Reshaping a nanobody against a RelE/ParE family toxin

A loop-borne tryptophan was the landmark of this site, which also took in a neighboring strand and a helical surface. The site belonged to a RelE/ParE family toxin from a type II toxin-antitoxin system of Bacteroidota.

The target sequence: MLYQVVWDIKAKESLRAIYLYIKEASPSAAIMVRKEILNLTASLQKMPERFSTETYLKGSNKEFRSVSLWSYKIIYRIHEQKVRILDIIHTKRNTALIEKLDF

The starting nanobody: QVQLQESGGGLVQPGGSLRLSCTASESSLIIVNMGWYRQISGKERELVARIGFDPSKTDYSDSVKGRFTITRDNTKNTVYLQMNSLKRGDTAVYYCNARAIDYRDRYSIWGQGTQVTVSS

Co-folded model of the target and the binder:
Amino acid sequence: MLYQVVWDIKAKESLRAIYLYIKEASPSAAIMVRKEILNLTASLQKMPERFSTETYLKGSNKEFRSVSLWSYKIIYRIHEQKVRILDIIHTKRNTALIEKLDF
Amino acid sequence: QVQLQESGGGLVQPGGSLRLSCTASESSLIIVNMGWYRQISGKERELVARIGFDPSKTDYSDSVKGRFTITRDNTKNTVYLQMNSLKRGDTAVYYCNARAIDYRDRYSIWGQGTQVTVSS
């Protein structure tokens, strides 16, 4: 079963900011990091439930998940036949903030 | 916390060889540049060799060109310095340096240094 992977505008903006920041130090590193983020997110078309959920399992009707690559945490949600890429944030951001995300 | 683990220093006769290695311990950082600097007793720390994320982009001080070779394994975040045809003037403390990105922050990280002694 294949899901349609779609990107919210905030996630697109975050990826662009990450790319441009790394490019200031190394264009080749920026190209590689962007490629790996795009490859990982595209892979969510298959078995998108394989990565971590939030730590709290009760009281929410929303299923959202995260996957990390380097210091970047990709926040996404599975709904029907779609995977929505919601944002890319620092992996060490406050866990309570992630638990309080309202999409 | 990021640490650089250096190894490979020691005592060698003139004309001999040593291989230095340096590994960054933290896998969440993007290591954009790595290199080696040295401090000869009584002098300021000076560049020896530097290598970019693209391993074809290298820079050597004039005093080591043709004798030293820097290489990098990006899968292990490890840099190597092959030092051949060593001279007494190469005696120094050798420091690994890495320039890294953590999300959208930049860091310059130094190793503790390893002694290389060339003694006739």

Every structure and binding effect here came from computation rather than experiment. Numbering ran sequentially along each chain, with no antibody scheme.

At the outset, the binder's CDR1 lay against target Trp70, CDR2 rested on the helix bearing target Met32, and CDR3 stretched from target Tyr21 to His90. Each mutant was built on and compared with the working design, the best one so far.

Mutant 1. Asp54Glu + Tyr103His ranked lower than the start. In CDR2, Asp54 had only grazed target Ser28, while Tyr103 in CDR3 had leaned on target Tyr72, Ile89 and His90. No reliable pose emerged, so the cause stayed open.

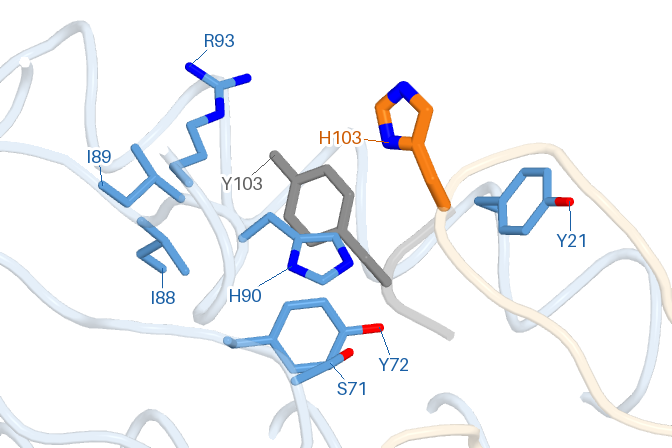
Tyr103His laid onto the earlier pose near target Tyr72 and His90, with the old side chain gray, the new one orange and target residues blue. These views use one predicted model apiece and draw its polar contacts as dashes; the discussion ignores those that don't recur across predictions.

Mutant 2. Ser28Tyr + Tyr103Gly was predicted to strengthen binding and became the working design. In CDR1, Tyr28 still touched target Trp70 and hydrogen-bonded with Ser71. Binder Gly103 gave up the ring's packing but made a backbone hydrogen bond with target Tyr72, perhaps by letting the loop settle closer. Either mutation could have supplied the gain.

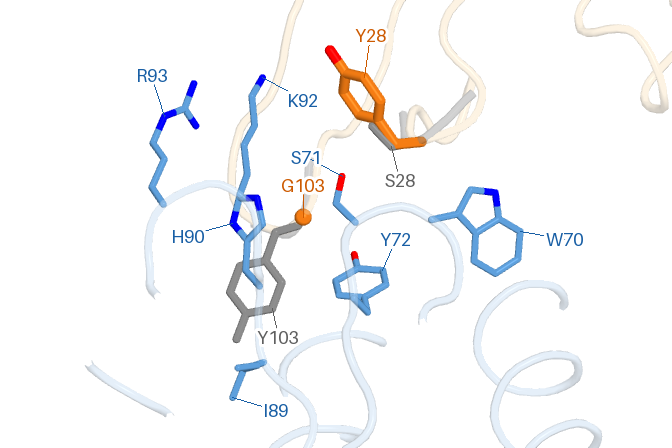
Ser28Tyr + Tyr103Gly beside target Trp70, Ser71, Tyr72 and His90.

Mutant 3. Ile30Pro ranked far lower. This CDR1 isoleucine had nestled among target Val33, Trp70 and Tyr72, and without it the binder could not be placed reliably. Proline probably filled that hydrophobic patch poorly and constrained the backbone.

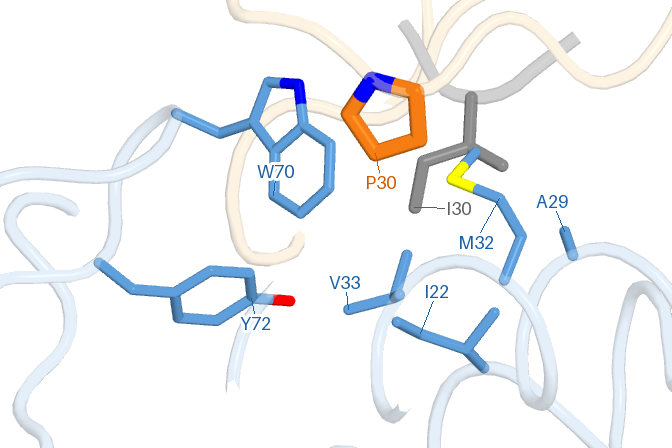
Ile30Pro among target Val33, Trp70 and Tyr72.

Mutant 4. Ile101Val was predicted to weaken binding greatly. In CDR3, Ile101 had pressed against target Tyr21 and Ile22, which valine merely brushed, and binder Ile30 also lost target Tyr72. One carbon less apparently left the side chain too short for this helix.

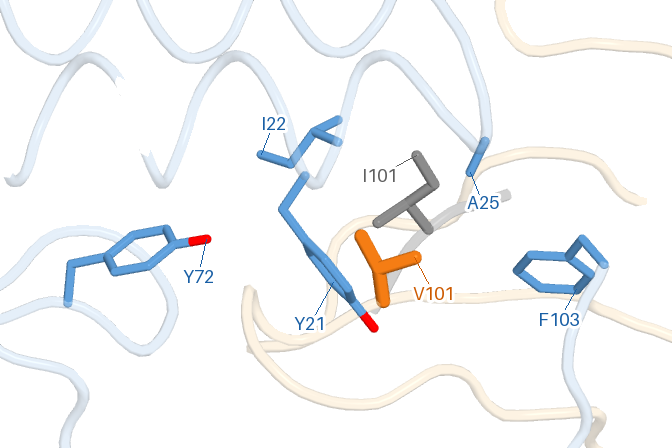
Ile101Val facing target Tyr21, Ile22 and Ala25.

Mutant 5. Ile101Trp + Arg106Val ranked far below the working design, with no dependable pose. Tryptophan may have overfilled the isoleucine's place. Valine, meanwhile, could not reproduce the CDR3 arginine's salt bridge with target Glu24 or its side-chain hydrogen bonds to Tyr21. The two effects could not be separated.

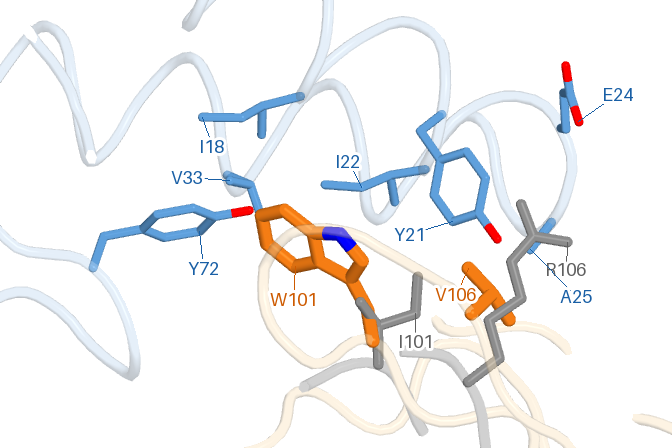
Ile101Trp + Arg106Val near target Tyr21, Ile22 and Glu24.

Mutant 6. With Gly103Met + Arg104Trp, predicted binding weakened sharply. The old CDR3 residues had made backbone hydrogen bonds, Gly103 with target Tyr72 and Arg104 with target Tyr21 and His90. Two bulky neighbors may have disturbed that arrangement, though there was no trustworthy pose to inspect.

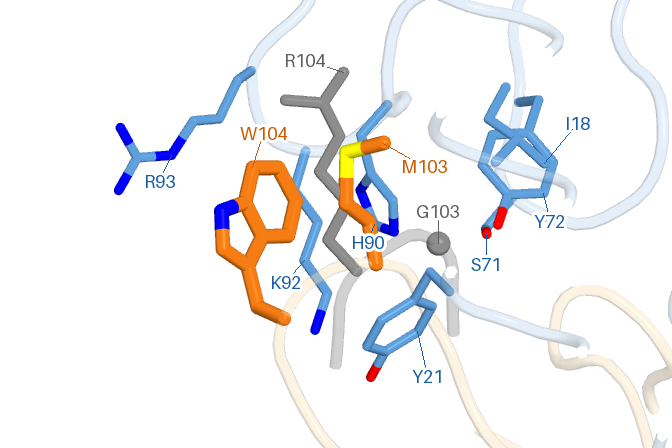
Gly103Met + Arg104Trp with target Tyr21, Tyr72 and His90.

Mutant 7. Tyr28Trp ranked lower. The larger ring still met target Trp70 and added packing against Ser71 and Arg93, so the contacts did not explain the decline.

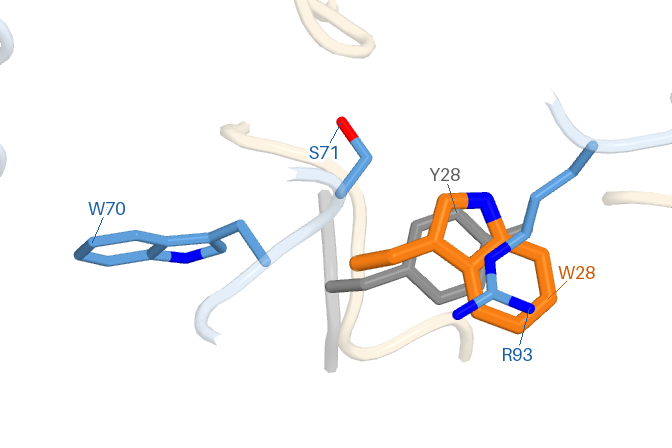
Tyr28Trp near target Trp70, Ser71 and Arg93, with the old binder laid onto the new pose.

Mutant 8. Arg99Leu ranked higher and was carried forward. At the base of CDR3, arginine had made no lasting target contact, and leucine only skimmed target Ala25. Removing a charge near this nonpolar surface, or supporting the loop better, may have helped more than any direct contact.

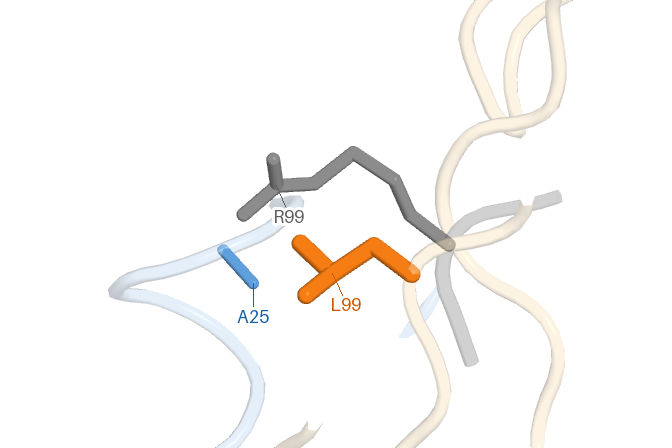
Arg99Leu next to target Ala25.

Mutant 9. Ile30Trp + Leu99Val was predicted to weaken binding severely and gave no credible pose. Tryptophan was plausibly too large for the space among target Val33, Trp70 and Tyr72, but replacing the leucine near target Ala25 could also have contributed.

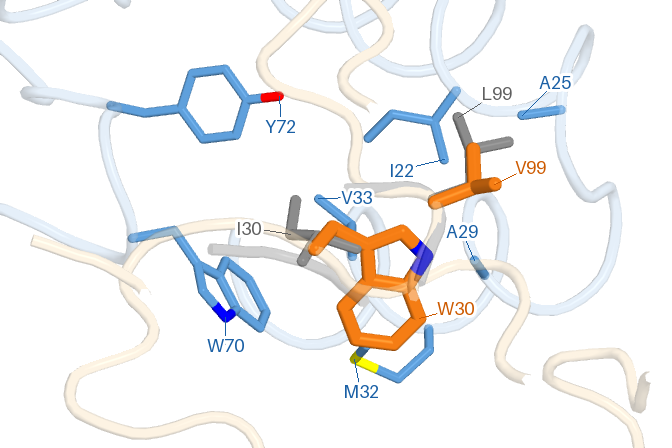
Ile30Trp + Leu99Val laid onto the earlier pose, near target Ala25, Val33, Trp70 and Tyr72.

Mutant 10. Gly103Phe + Arg104Asn ranked lower. Binder Phe103 picked up packing against target Ser71, Tyr72, Ile89 and His90. However, binder Asn104 lost the arginine's contacts with target His90, and binder Val32 slipped off target Ala25. The added packing apparently did not repay those losses.

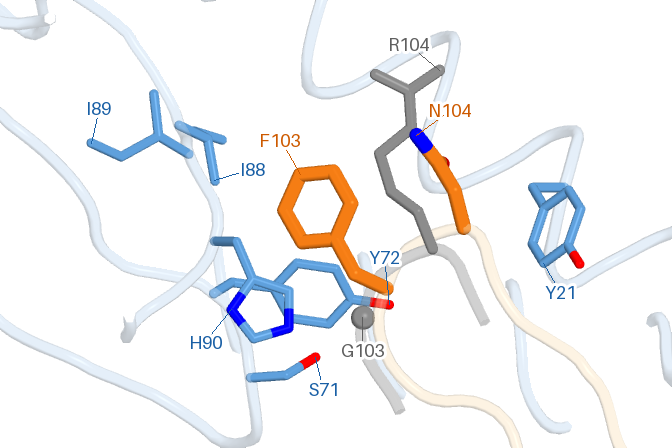
Gly103Phe + Arg104Asn beside target Tyr21, Tyr72 and His90.

Mutant 11. Asp102Tyr + Arg104Phe was predicted to strengthen binding, and both mutations were kept. In CDR3, Tyr102 traded hydrogen bonds with target Ser71 and His90 for packing against them, and bonded to the backbone of Thr91. Binder Phe104 covered target Ala17, Ile18 and Tyr21, a nonpolar helical face well suited to an aromatic ring.

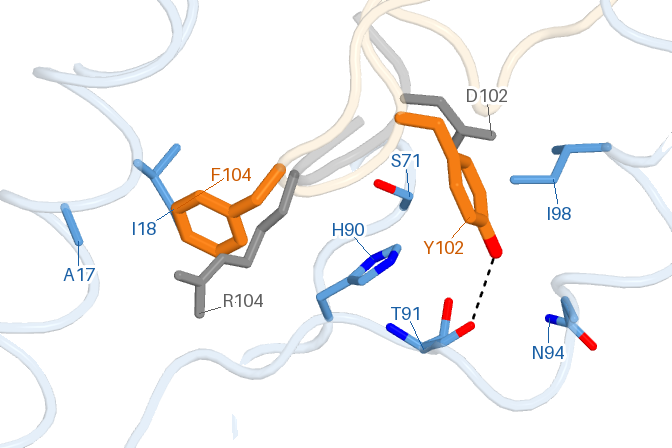
Asp102Tyr + Arg104Phe with target Ala17, Ile18, Ser71 and His90.

Mutant 12. Tyr28Phe + Tyr102Asp left the ranking about level and was not adopted. Binder Phe28 retained a backbone hydrogen bond with target Ser71. The restored aspartate bonded to target Ser71 and His90 and formed a salt bridge with Lys92. This hinted that Phe104 had supplied much of the preceding gain.

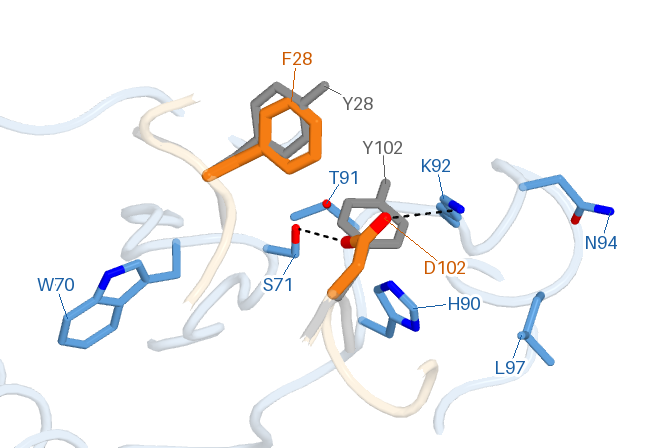
Tyr28Phe + Tyr102Asp near target Trp70, Ser71, His90 and Lys92.

Mutant 13. Tyr102Ile + Phe104Ala ranked far lower. Binder Ile102 rested against target Arg93 instead of Ser71 and His90. Alanine preserved the backbone hydrogen bond with target Tyr21 but lost the ring's packing against Ala17, Ile18 and Tyr21.

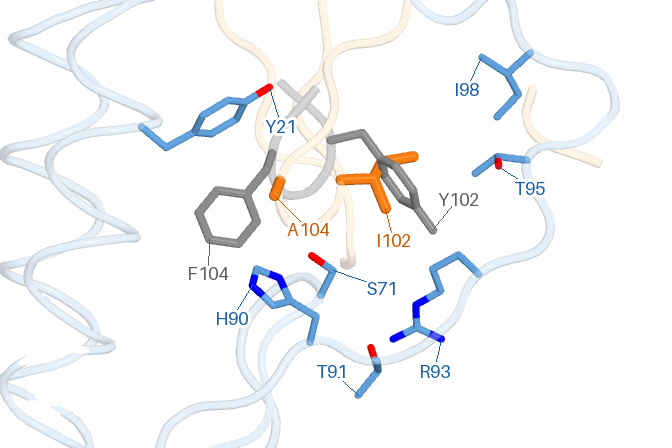
Tyr102Ile + Phe104Ala with target Tyr21, His90 and Arg93.

Mutant 14. After Tyr102Ile + Gly103Ser, predicted binding was about unchanged, and the working design stood. Binder Ile102 again met target Arg93, while the small serine kept backbone hydrogen bonds with target Ser71 and Tyr72. Since isoleucine was tolerated here, losing Phe104 was the likelier cause of the previous drop.

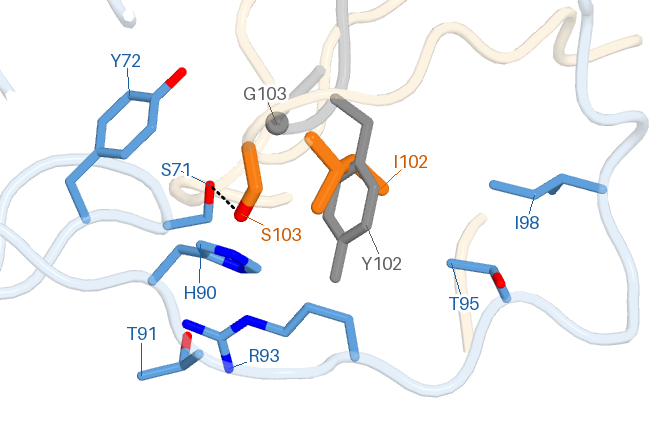
Tyr102Ile + Gly103Ser beside target Ser71, Tyr72, His90 and Arg93.

Mutant 15. Asp105Ser + Tyr107Leu ranked higher and became the working design. In CDR3, Ser105 made a backbone hydrogen bond with target Tyr21, which aspartate had scarcely reached. Binder Leu107 gave up the tyrosine's contacts with target Ile98 and Leu101. The new bond, or less negative charge near target Glu24, may have outweighed that loss, but neither mutation was tested alone.

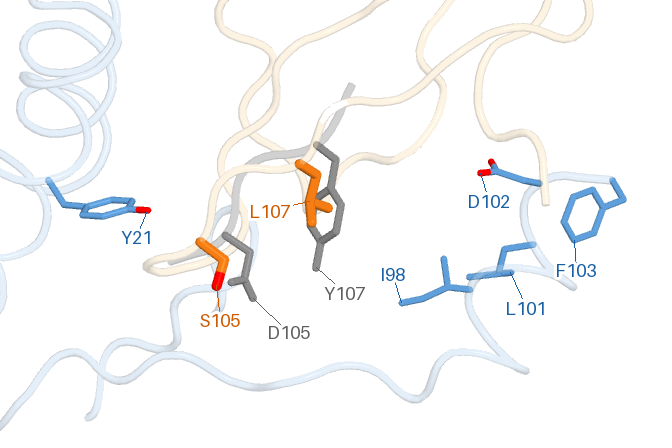
Asp105Ser + Tyr107Leu near target Tyr21, Ile98 and Leu101.

Mutant 16. Phe104Tyr ranked about the same, so phenylalanine stayed. Both rings lay against target Ala17, Ile18, Tyr21 and His90, and the hydroxyl found no new partner.

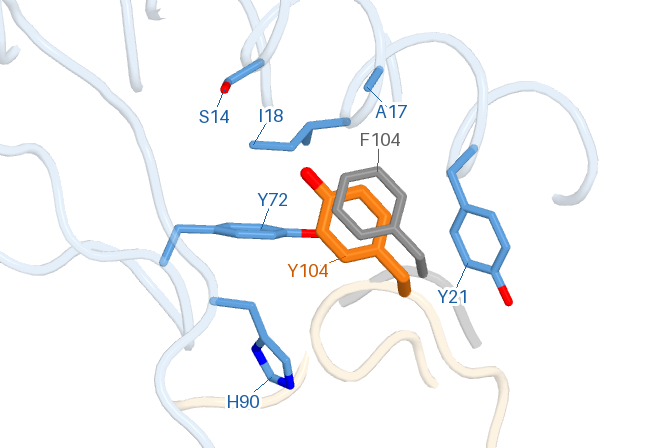
Phe104Tyr among target Ala17, Ile18, Tyr21 and His90.

Mutant 17. Leu29Pro + Tyr102His was predicted to weaken binding greatly. Histidine kept target Ser71 but lost the tyrosine's contacts with His90, Lys92 and Arg93. In CDR1, proline grazed target Trp70 just as leucine had. Because binder position 102 had tolerated other residues, backbone strain from proline was also a plausible cause.

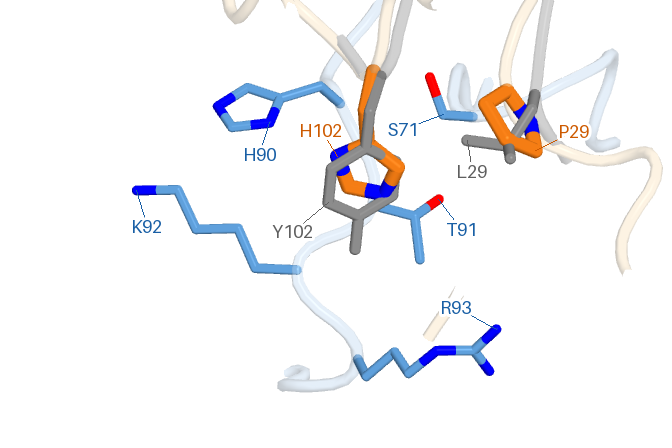
Leu29Pro + Tyr102His with target Ser71, His90, Lys92 and Arg93.

The best design overall was mutant 15, which ranked far higher than the start and had a confidently predicted interface. It carried Ser28Tyr + Arg99Leu + Asp102Tyr + Tyr103Gly + Arg104Phe + Asp105Ser + Tyr107Leu.

Its sequence: QVQLQESGGGLVQPGGSLRLSCTASESYLIIVNMGWYRQISGKERELVARIGFDPSKTDYSDSVKGRFTITRDNTKNTVYLQMNSLKRGDTAVYYCNALAIYGFSRLSIWGQGTQVTVSS

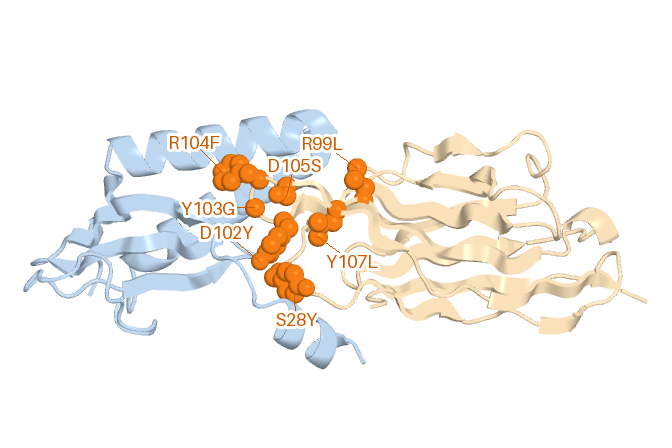
The whole final complex, with the target pale blue, the binder pale orange and side chains that differ from the start as orange spheres.

So what did this target want? Above all, the predictions favored hydrophobic side chains of well-matched size. Binder Ile30 sat against target Val33, Trp70 and Tyr72, and binder Ile101 against target Tyr21 and Ile22. Phenylalanine or tyrosine at binder position 104 covered target Ala17, Ile18 and Tyr21. The binder's Val32 and Phe53 added packing, though neither was varied.

Around that core, the predictions favored a small residue at binder position 103, with backbone hydrogen bonds to target Ser71 and Tyr72. They also preferred leucine over arginine at binder position 99, and Ser105 together with Leu107. Binder Arg106 supplied a salt bridge to target Glu24, although its worth was never isolated. Binder position 28 accepted tyrosine or phenylalanine, and 102 accepted tyrosine, aspartate or isoleucine in the combinations tried.

The clearest things to avoid in the binder were proline at 30, valine at 101 and tryptophan at 28. Paired mutations also cautioned against proline at 29, tryptophan at 30 or 101, bulk at 103 and stripping the ring from 104. In these predictions, a close fit counted for more than simply adding contacts.